The target was a FlgN family protein.

Target sequence: MDKHITTLMDISEKKHILLLEIYELTKLQESYIKNEDDNSLLDIIQKKQTRIDEINDLDKQFYDLYSKLKKELGVDSLEDIKGDYPKLKKLKNIVSDIMFVLEKISILEKENEKKLKIEMDKIKTQMKSINTTIKANKGYNTKYNYVQGIFVDNKK

Starting nanobody: QVQLVESGGGLVQAGGTLKLSCAASGSISSFIFMAWYRQAPGKQRELVASILSGGMTLYADSVKGRFTISKDNAENTLYLRMNSLKPEDTAVYYCKALRIRNYRFNDYWGQGTQVTVSS

Folding the sequences together gives this model.
Amino acid sequence: MDKHITTLMDISEKKHILLLEIYELTKLQESYIKNEDDNSLLDIIQKKQTRIDEINDLDKQFYDLYSKLKKELGVDSLEDIKGDYPKLKKLKNIVSDIMFVLEKISILEKENEKKLKIEMDKIKTQMKSINTTIKANKGYNTKYNYVQGIFVDNKK
Amino acid sequence: QVQLVESGGGLVQAGGTLKLSCAASGSISSFIFMAWYRQAPGKQRELVASILSGGMTLYADSVKGRFTISKDNAENTLYLRMNSLKPEDTAVYYCKALRIRNYRFNDYWGQGTQVTVSS
């Protein structure tokens, strides 16, 4: 039990660190949206995806070990174990911190979507005020199409 | 777009049992966590129980030992079994899920199901 809980804690700490990194990348995304830095936005998307892939692997490892531990102890949940187990309490705290960071990322992602829409609307207004430019007649808005593609979820 | 639909609410006497269900329109194996929240009249919505993708569960102190969260990936359904219900458990219960897709963190909420516990 004690070795398995230690391994679950290690997996959970690695996941927590990766999520904190994703949170920081998501904060940087806000700045790059405001500064209209498309190359940095692409770089952030790849860095976030790499960390998500690592988290998926950690979640599989956690699931396999947690399931094994429950079977070895004959319990449906580690909460069914009687007594005061400091390592189990620490594990629960780490997992609670993980949930907190997940919610912070989700909130910040929604804020970034709103800010991106504001910047796109500002660009549309500027294009209308120029309205005689040959660039508008060419039918290209590379930045607008590019940024819109980043936030489109094709399974919505 | 994932839809979540809660069911199983109703009127029950104190000490009673209810089982809530949250049916998803898609696979729930891809959610990084699923959770039940509740909102009593005049109060803020609060977390009741959660289950993360690794299988570990978390409970609010007020429901520990009485409520059990679980999921069935084959039926794409999240459950909340509520035992030893108290009048203070009276609330609208909401299902929430968080999914990561295309580097985005998307949350989904159900419409809610009413639970009323009479004294």

All structures and binding effects were predicted by computer, and none was measured.

## Variant 1: G55D

With G55D in the binder's CDR2, computed binding went down sharply. Gly55 had only grazed target Tyr66, and the variant could not be placed reliably on the target. The loop may have needed glycine's flexibility, or lacked room for a charged side chain. The starting design remained the template.

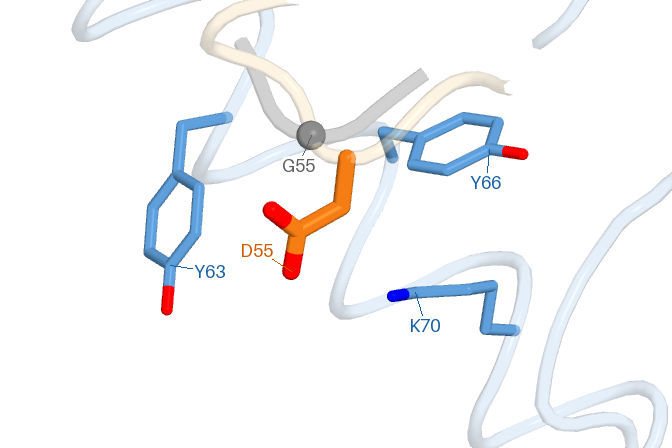
G55D near target Tyr63, Tyr66 and Lys70, with the old residue in gray, the new in orange and the target's residues in blue. Throughout, dashed lines are the polar contacts of just the one model drawn; the discussion ignores those that don't recur across predictions.

## Variant 2: G54P, Y59F, F105M, D107E

Combining G54P and Y59F in CDR2 with F105M and D107E in CDR3 greatly reduced predicted binding. In the template, Phe105 lay among target Leu19, Ile22, Leu102 and Ile105, while binder Asp107 paired with target Lys110. No dependable complex emerged. Taking the ring out of that hydrophobic patch was a plausible cause, as was constraining CDR2 with proline.

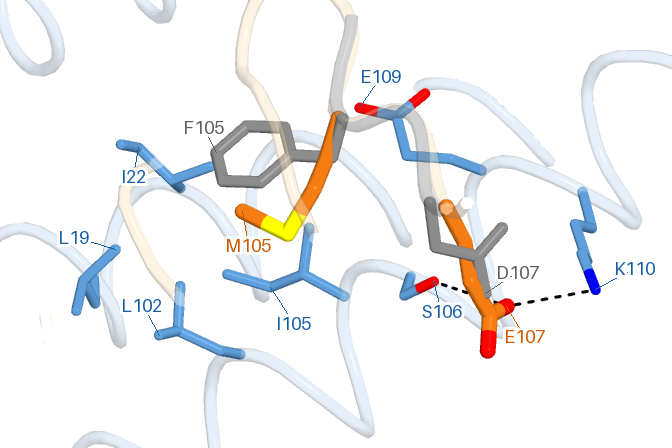
F105M and D107E beside target Leu19, Ile22, Leu102, Ile105 and Lys110.

## Variant 3: S53T, G54D, Y59R, R104K

S53T, G54D and Y59R in CDR2, with R104K in CDR3, were inferior by the score. Asp54 formed a salt bridge to target Lys15, Arg59 bridged to target Glu79 and Asp80, and Lys104 kept the bridge to target Glu113. However, Thr53 lost serine's hydrogen bond to target Asp59, and Asp54 put a negative charge beside that same acid. These costs, with reduced packing by binder Phe33, may have outweighed the new pairings.

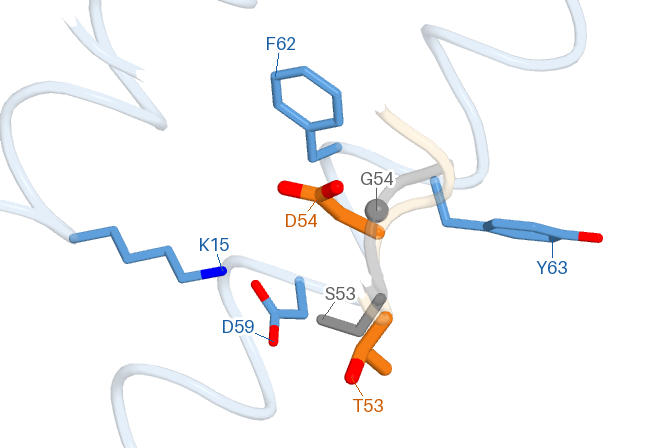
G54D and S53T with target Lys15, Asp59, Phe62 and Tyr63.

## Variant 4: L58V, Y59L, I100M, Y103R

Computed binding fell steeply with L58V and Y59L in CDR2 plus I100M and Y103R in CDR3. Binder Leu58 had rested against target Val95 and Ser96, while Tyr59, Ile100 and Tyr103 met target Glu79, Ile52 and Ile45, respectively. Packing may have suffered in both loops, but the new arrangement was too uncertain to tell.

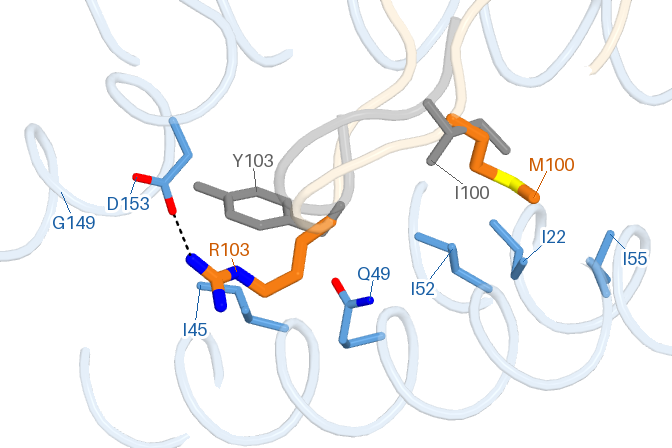
Y103R and I100M near target Ile22, Ile45, Gln49 and Ile52.

## Variant 5: I32L

I32L in CDR1 improved predicted binding. Both isoleucine and leucine packed against target Leu102, so the contacts did not explain the gain. Moving the side chain's branch farther from the backbone may have eased the fit. This variant became the template.

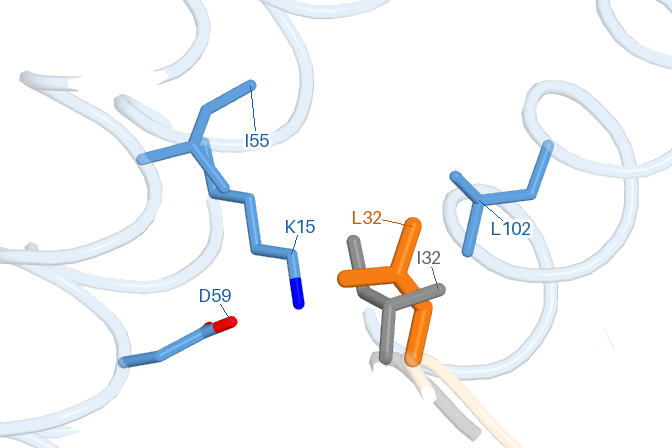
I32L alongside target Lys15, Ile55, Asp59 and Leu102.

## Variant 6: L52V, G54L, M56L, L58I

The CDR2 set L52V, G54L, M56L and L58I was far inferior by the score. Binder Leu52, Met56 and Leu58 had converged on target Val95, while Gly54 skimmed target Phe62, Tyr63 and Tyr66. The variant found no convincing placement. Leucine at 54 may have crowded those rings, though the other replacements could also have spoiled the fit.

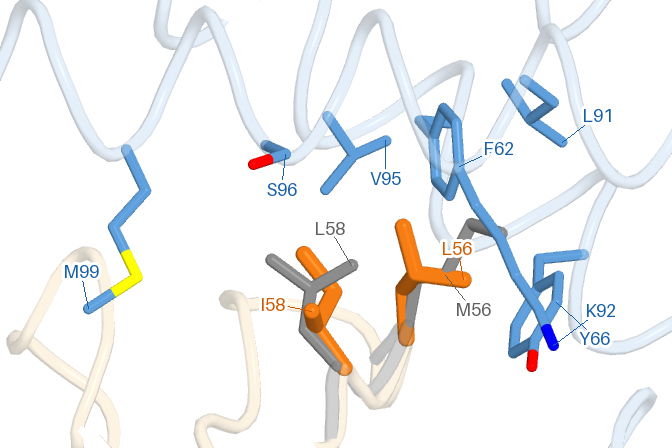
M56L and L58I, overlaid on the template's pose, with target Phe62, Leu91, Lys92 and Val95.

## Variant 7: L52Y

Computed binding went up with L52Y in CDR2. Leucine had packed against target Val95. Tyrosine kept that contact, reached target Phe62 and Met99, and hydrogen-bonded to target Lys15. A ring with a hydroxyl tip seemed well suited to a hydrophobic surface edged by lysine. Nearby, the binder's Gly54 backbone gained a hydrogen bond to target Lys70. Tyr52 was carried forward.

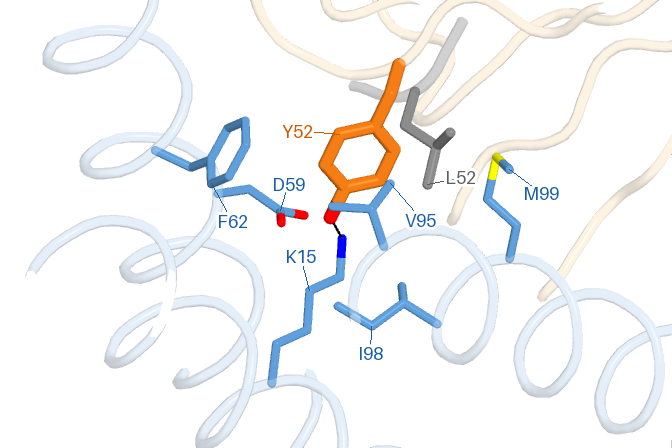
L52Y among target Lys15, Phe62, Val95 and Met99.

## Variant 8: S53N, G54A, N106R, D107R

S53N and G54A in CDR2, together with N106R and D107R in CDR3, were superior by the score. Ser53 had made only light contact in the template, whereas Asn53 hydrogen-bonded to the backbone of target Asp59 and lay against target Phe62 and Tyr63. Ala54 added packing against target Tyr63 and Tyr66.

In CDR3, Asn106 had merely brushed target Ser106, but Arg106 formed a salt bridge to target Glu113. Arg107 exchanged aspartate's bridge to target Lys110 for one to target Glu103, which lost its contacts with binder Phe33 and Tyr37. Closer packing and charge matching could both have helped. All four replacements entered the template.

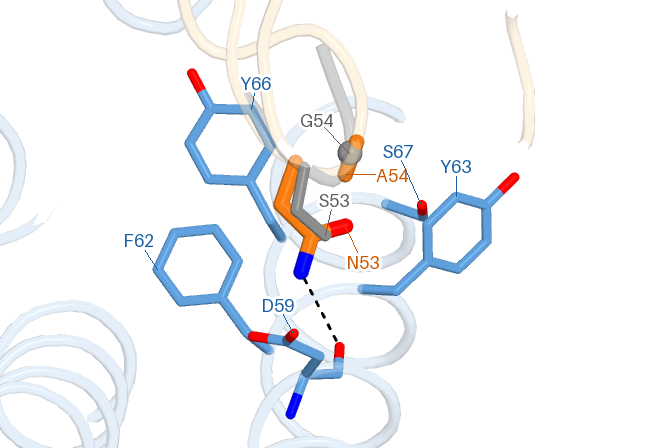
G54A and S53N beside target Asp59, Phe62, Tyr63 and Tyr66.

## Variant 9: F33L, L58I, F105L, R107E

Predicted binding was heavily reduced by F33L, L58I, F105L and R107E, spread over all three CDRs. Binder Phe33 had covered target Met99 and Leu102, and Phe105 the adjoining hydrophobic patch. Leucines may have filled these sites poorly, while Glu107 may have repelled target Glu103, the arginine's former partner. No trustworthy complex was available to check either idea.

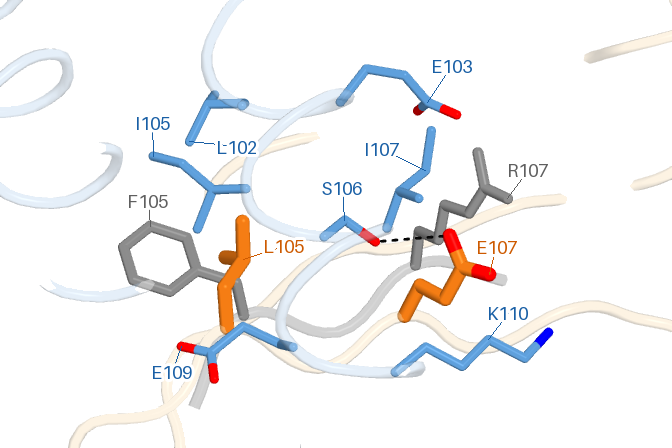
F105L and R107E with target Leu102, Glu103, Ile105 and Ser106.

## Variant 10: S50F

S50F in CDR2 left predicted binding essentially unchanged. Serine had touched target Met99, and phenylalanine also reached target Val95 and Ser96. Meanwhile, binder Tyr52 and Leu98 lost their packing against target Met99 and Leu102, respectively, so the extra bulk may simply have redistributed contact. The template kept Ser50.

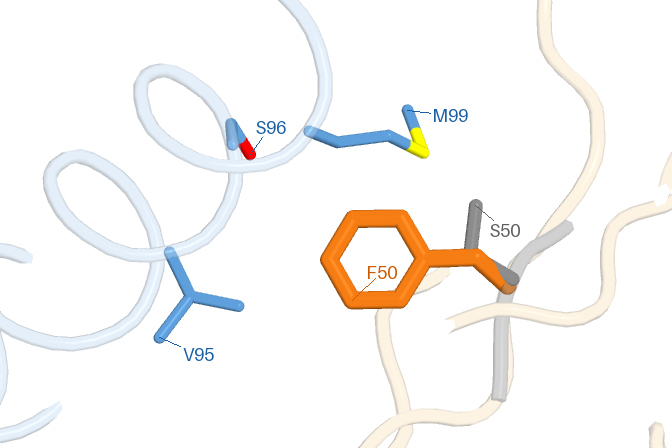
S50F next to target Val95, Ser96 and Met99.

## Variant 11: A54G

The CDR2 reversion A54G made little difference to computed binding. Packing against target Tyr63 and Tyr66 disappeared with the methyl group, but the backbone hydrogen bond to target Lys70 survived. Alanine therefore seemed unnecessary for the gain in variant 8, although it stayed in the template.

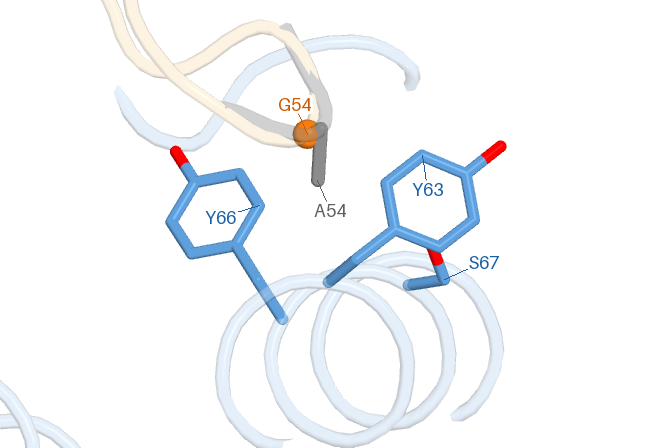
A54G near target Tyr63, Tyr66 and Ser67.

## Variant 12: K96L

With K96L at the base of CDR3, predicted binding held about level. Lysine's salt bridge to target Glu103 gave way to a faint leucine contact. Binder Phe33 regained packing against that glutamate and framework Tyr37 regained its hydrogen bond, possibly compensating. The replacement was not kept.

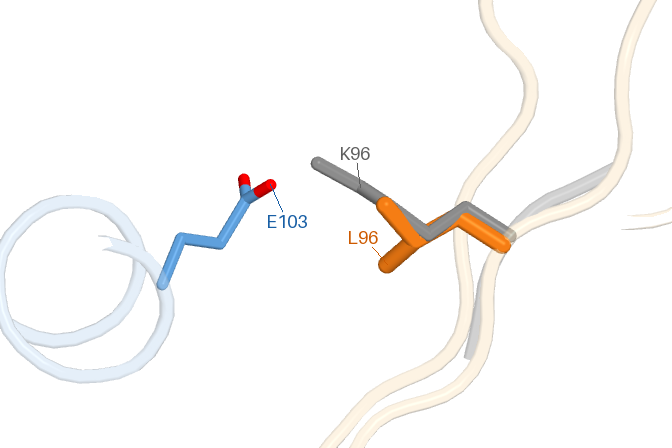
K96L beside target Glu103.

## Variant 13: M56L

M56L in CDR2 was roughly equal to the template by the score. Leucine met target Tyr66, Leu91, Lys92 and Val95 just as methionine had, suggesting that either hydrophobic chain sufficed. This made M56L a less likely culprit in variant 6, although the template had since changed. Met56 was retained.

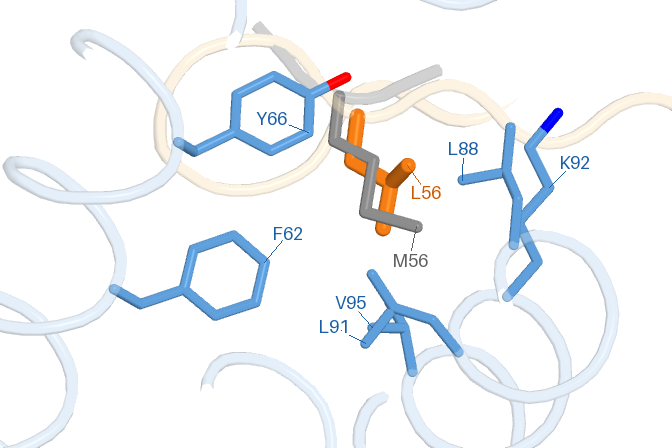
M56L among target Tyr66, Leu91, Lys92 and Val95.

## Variant 14: R107T

Computed binding hardly moved with R107T in CDR3. Threonine gave up the salt bridge to target Glu103 and instead hydrogen-bonded to target Ser106. A positive charge here thus appeared optional, at least with another polar contact in its place. The template kept Arg107.

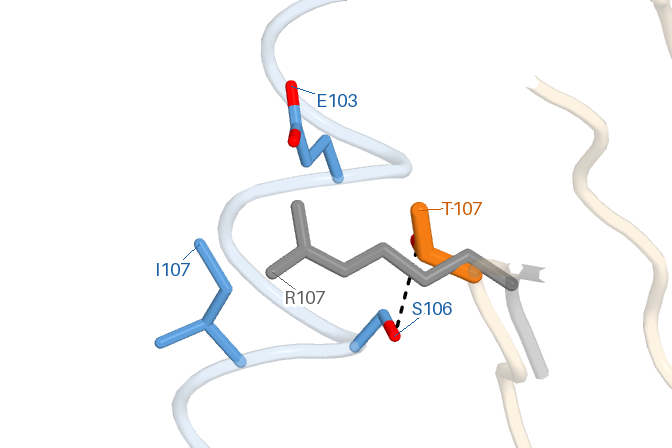
R107T with target Glu103, Ser106 and Ile107.

## Variant 15: F33I, N53D, Y103F, R107K

F33I in CDR1, N53D in CDR2, and Y103F and R107K in CDR3 sent computed binding far down. Y103F removed the hydroxyl that had presumably made the hydrogen bond to target Asp53. N53D introduced an acid where asparagine had bonded to target Asp59's backbone, and F33I removed a ring from target Met99 and Leu102. Any of these could have hurt, but the modelled complex was too uncertain to interpret.

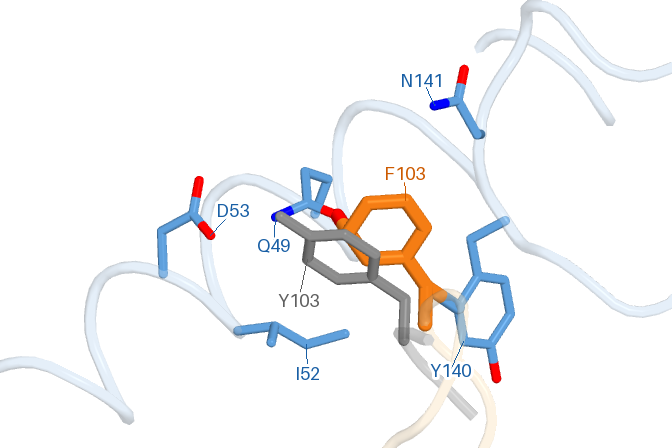
Y103F near target Gln49, Ile52 and Asp53.

## Variant 16: N53V, A54R, F105I, R106P

With N53V and A54R in CDR2 and F105I and R106P in CDR3, predicted binding was much reduced. No credible binding arrangement was found. Proline could not replace arginine's bridge to target Glu113, and may have disturbed the neighbouring backbone's hydrogen bonds to target Ser106 and Glu109. In the binder, losing Asn53's amide or Phe105's ring, or crowding position 54, offered other explanations.

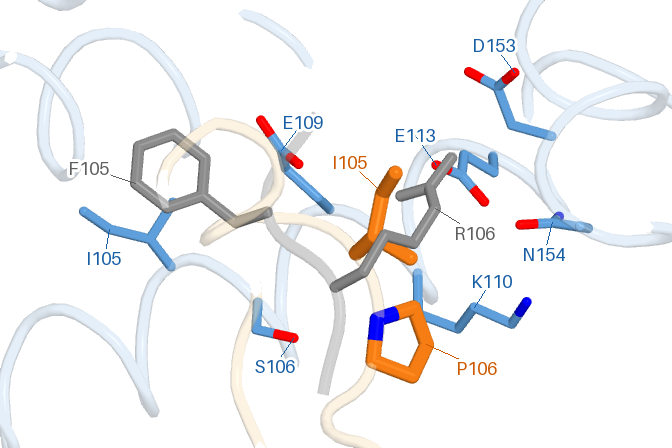
F105I and R106P, overlaid on the template's pose, with target Ile105, Ser106, Glu109 and Glu113.

## The final design and what the predictions favored

Variant 8 was the best overall and far superior to the start by the score. It carried I32L, L52Y, S53N, G54A, N106R and D107R, and its interface was predicted with confidence.

Final sequence: QVQLVESGGGLVQAGGTLKLSCAASGSISSFLFMAWYRQAPGKQRELVASIYNAGMTLYADSVKGRFTISKDNAENTLYLRMNSLKPEDTAVYYCKALRIRNYRFRRYWGQGTQVTVSS

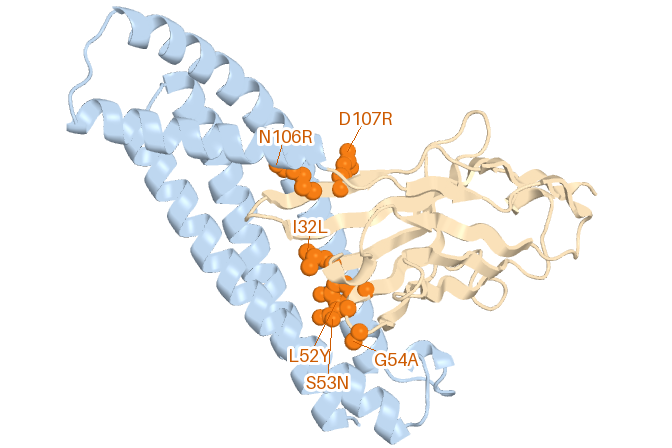
The final complex, with the target pale blue, the binder pale orange and side chains differing from the start as orange spheres.

The predictions favored hydrophobic cover on the target's helices, with polar partners at the edges. The clearest preferences in the binder were Leu32 against target Leu102, and Tyr52 spanning target Phe62, Val95 and Met99 while bonding to target Lys15. Binder Asn53 near target Asp59 and Arg106 opposite target Glu113 also looked useful, though neither was tested alone.

The binder's aromatic Phe33, Tyr103 and Phe105 supplied much of the remaining packing. Every variant altering them fared far worse, but always alongside other replacements. There was more latitude at binder positions 50 (serine or phenylalanine), 56 (methionine or leucine), 96 (lysine or leucine) and 107 (arginine or threonine).

The predictions also favored keeping the CDR2 turn small, with glycine or alanine at 54 and glycine at 55. They argued against aspartate at 55 and, less directly, against acids near target Asp59, bulk or proline at 54, and trading the interface's aromatic rings for aliphatic chains.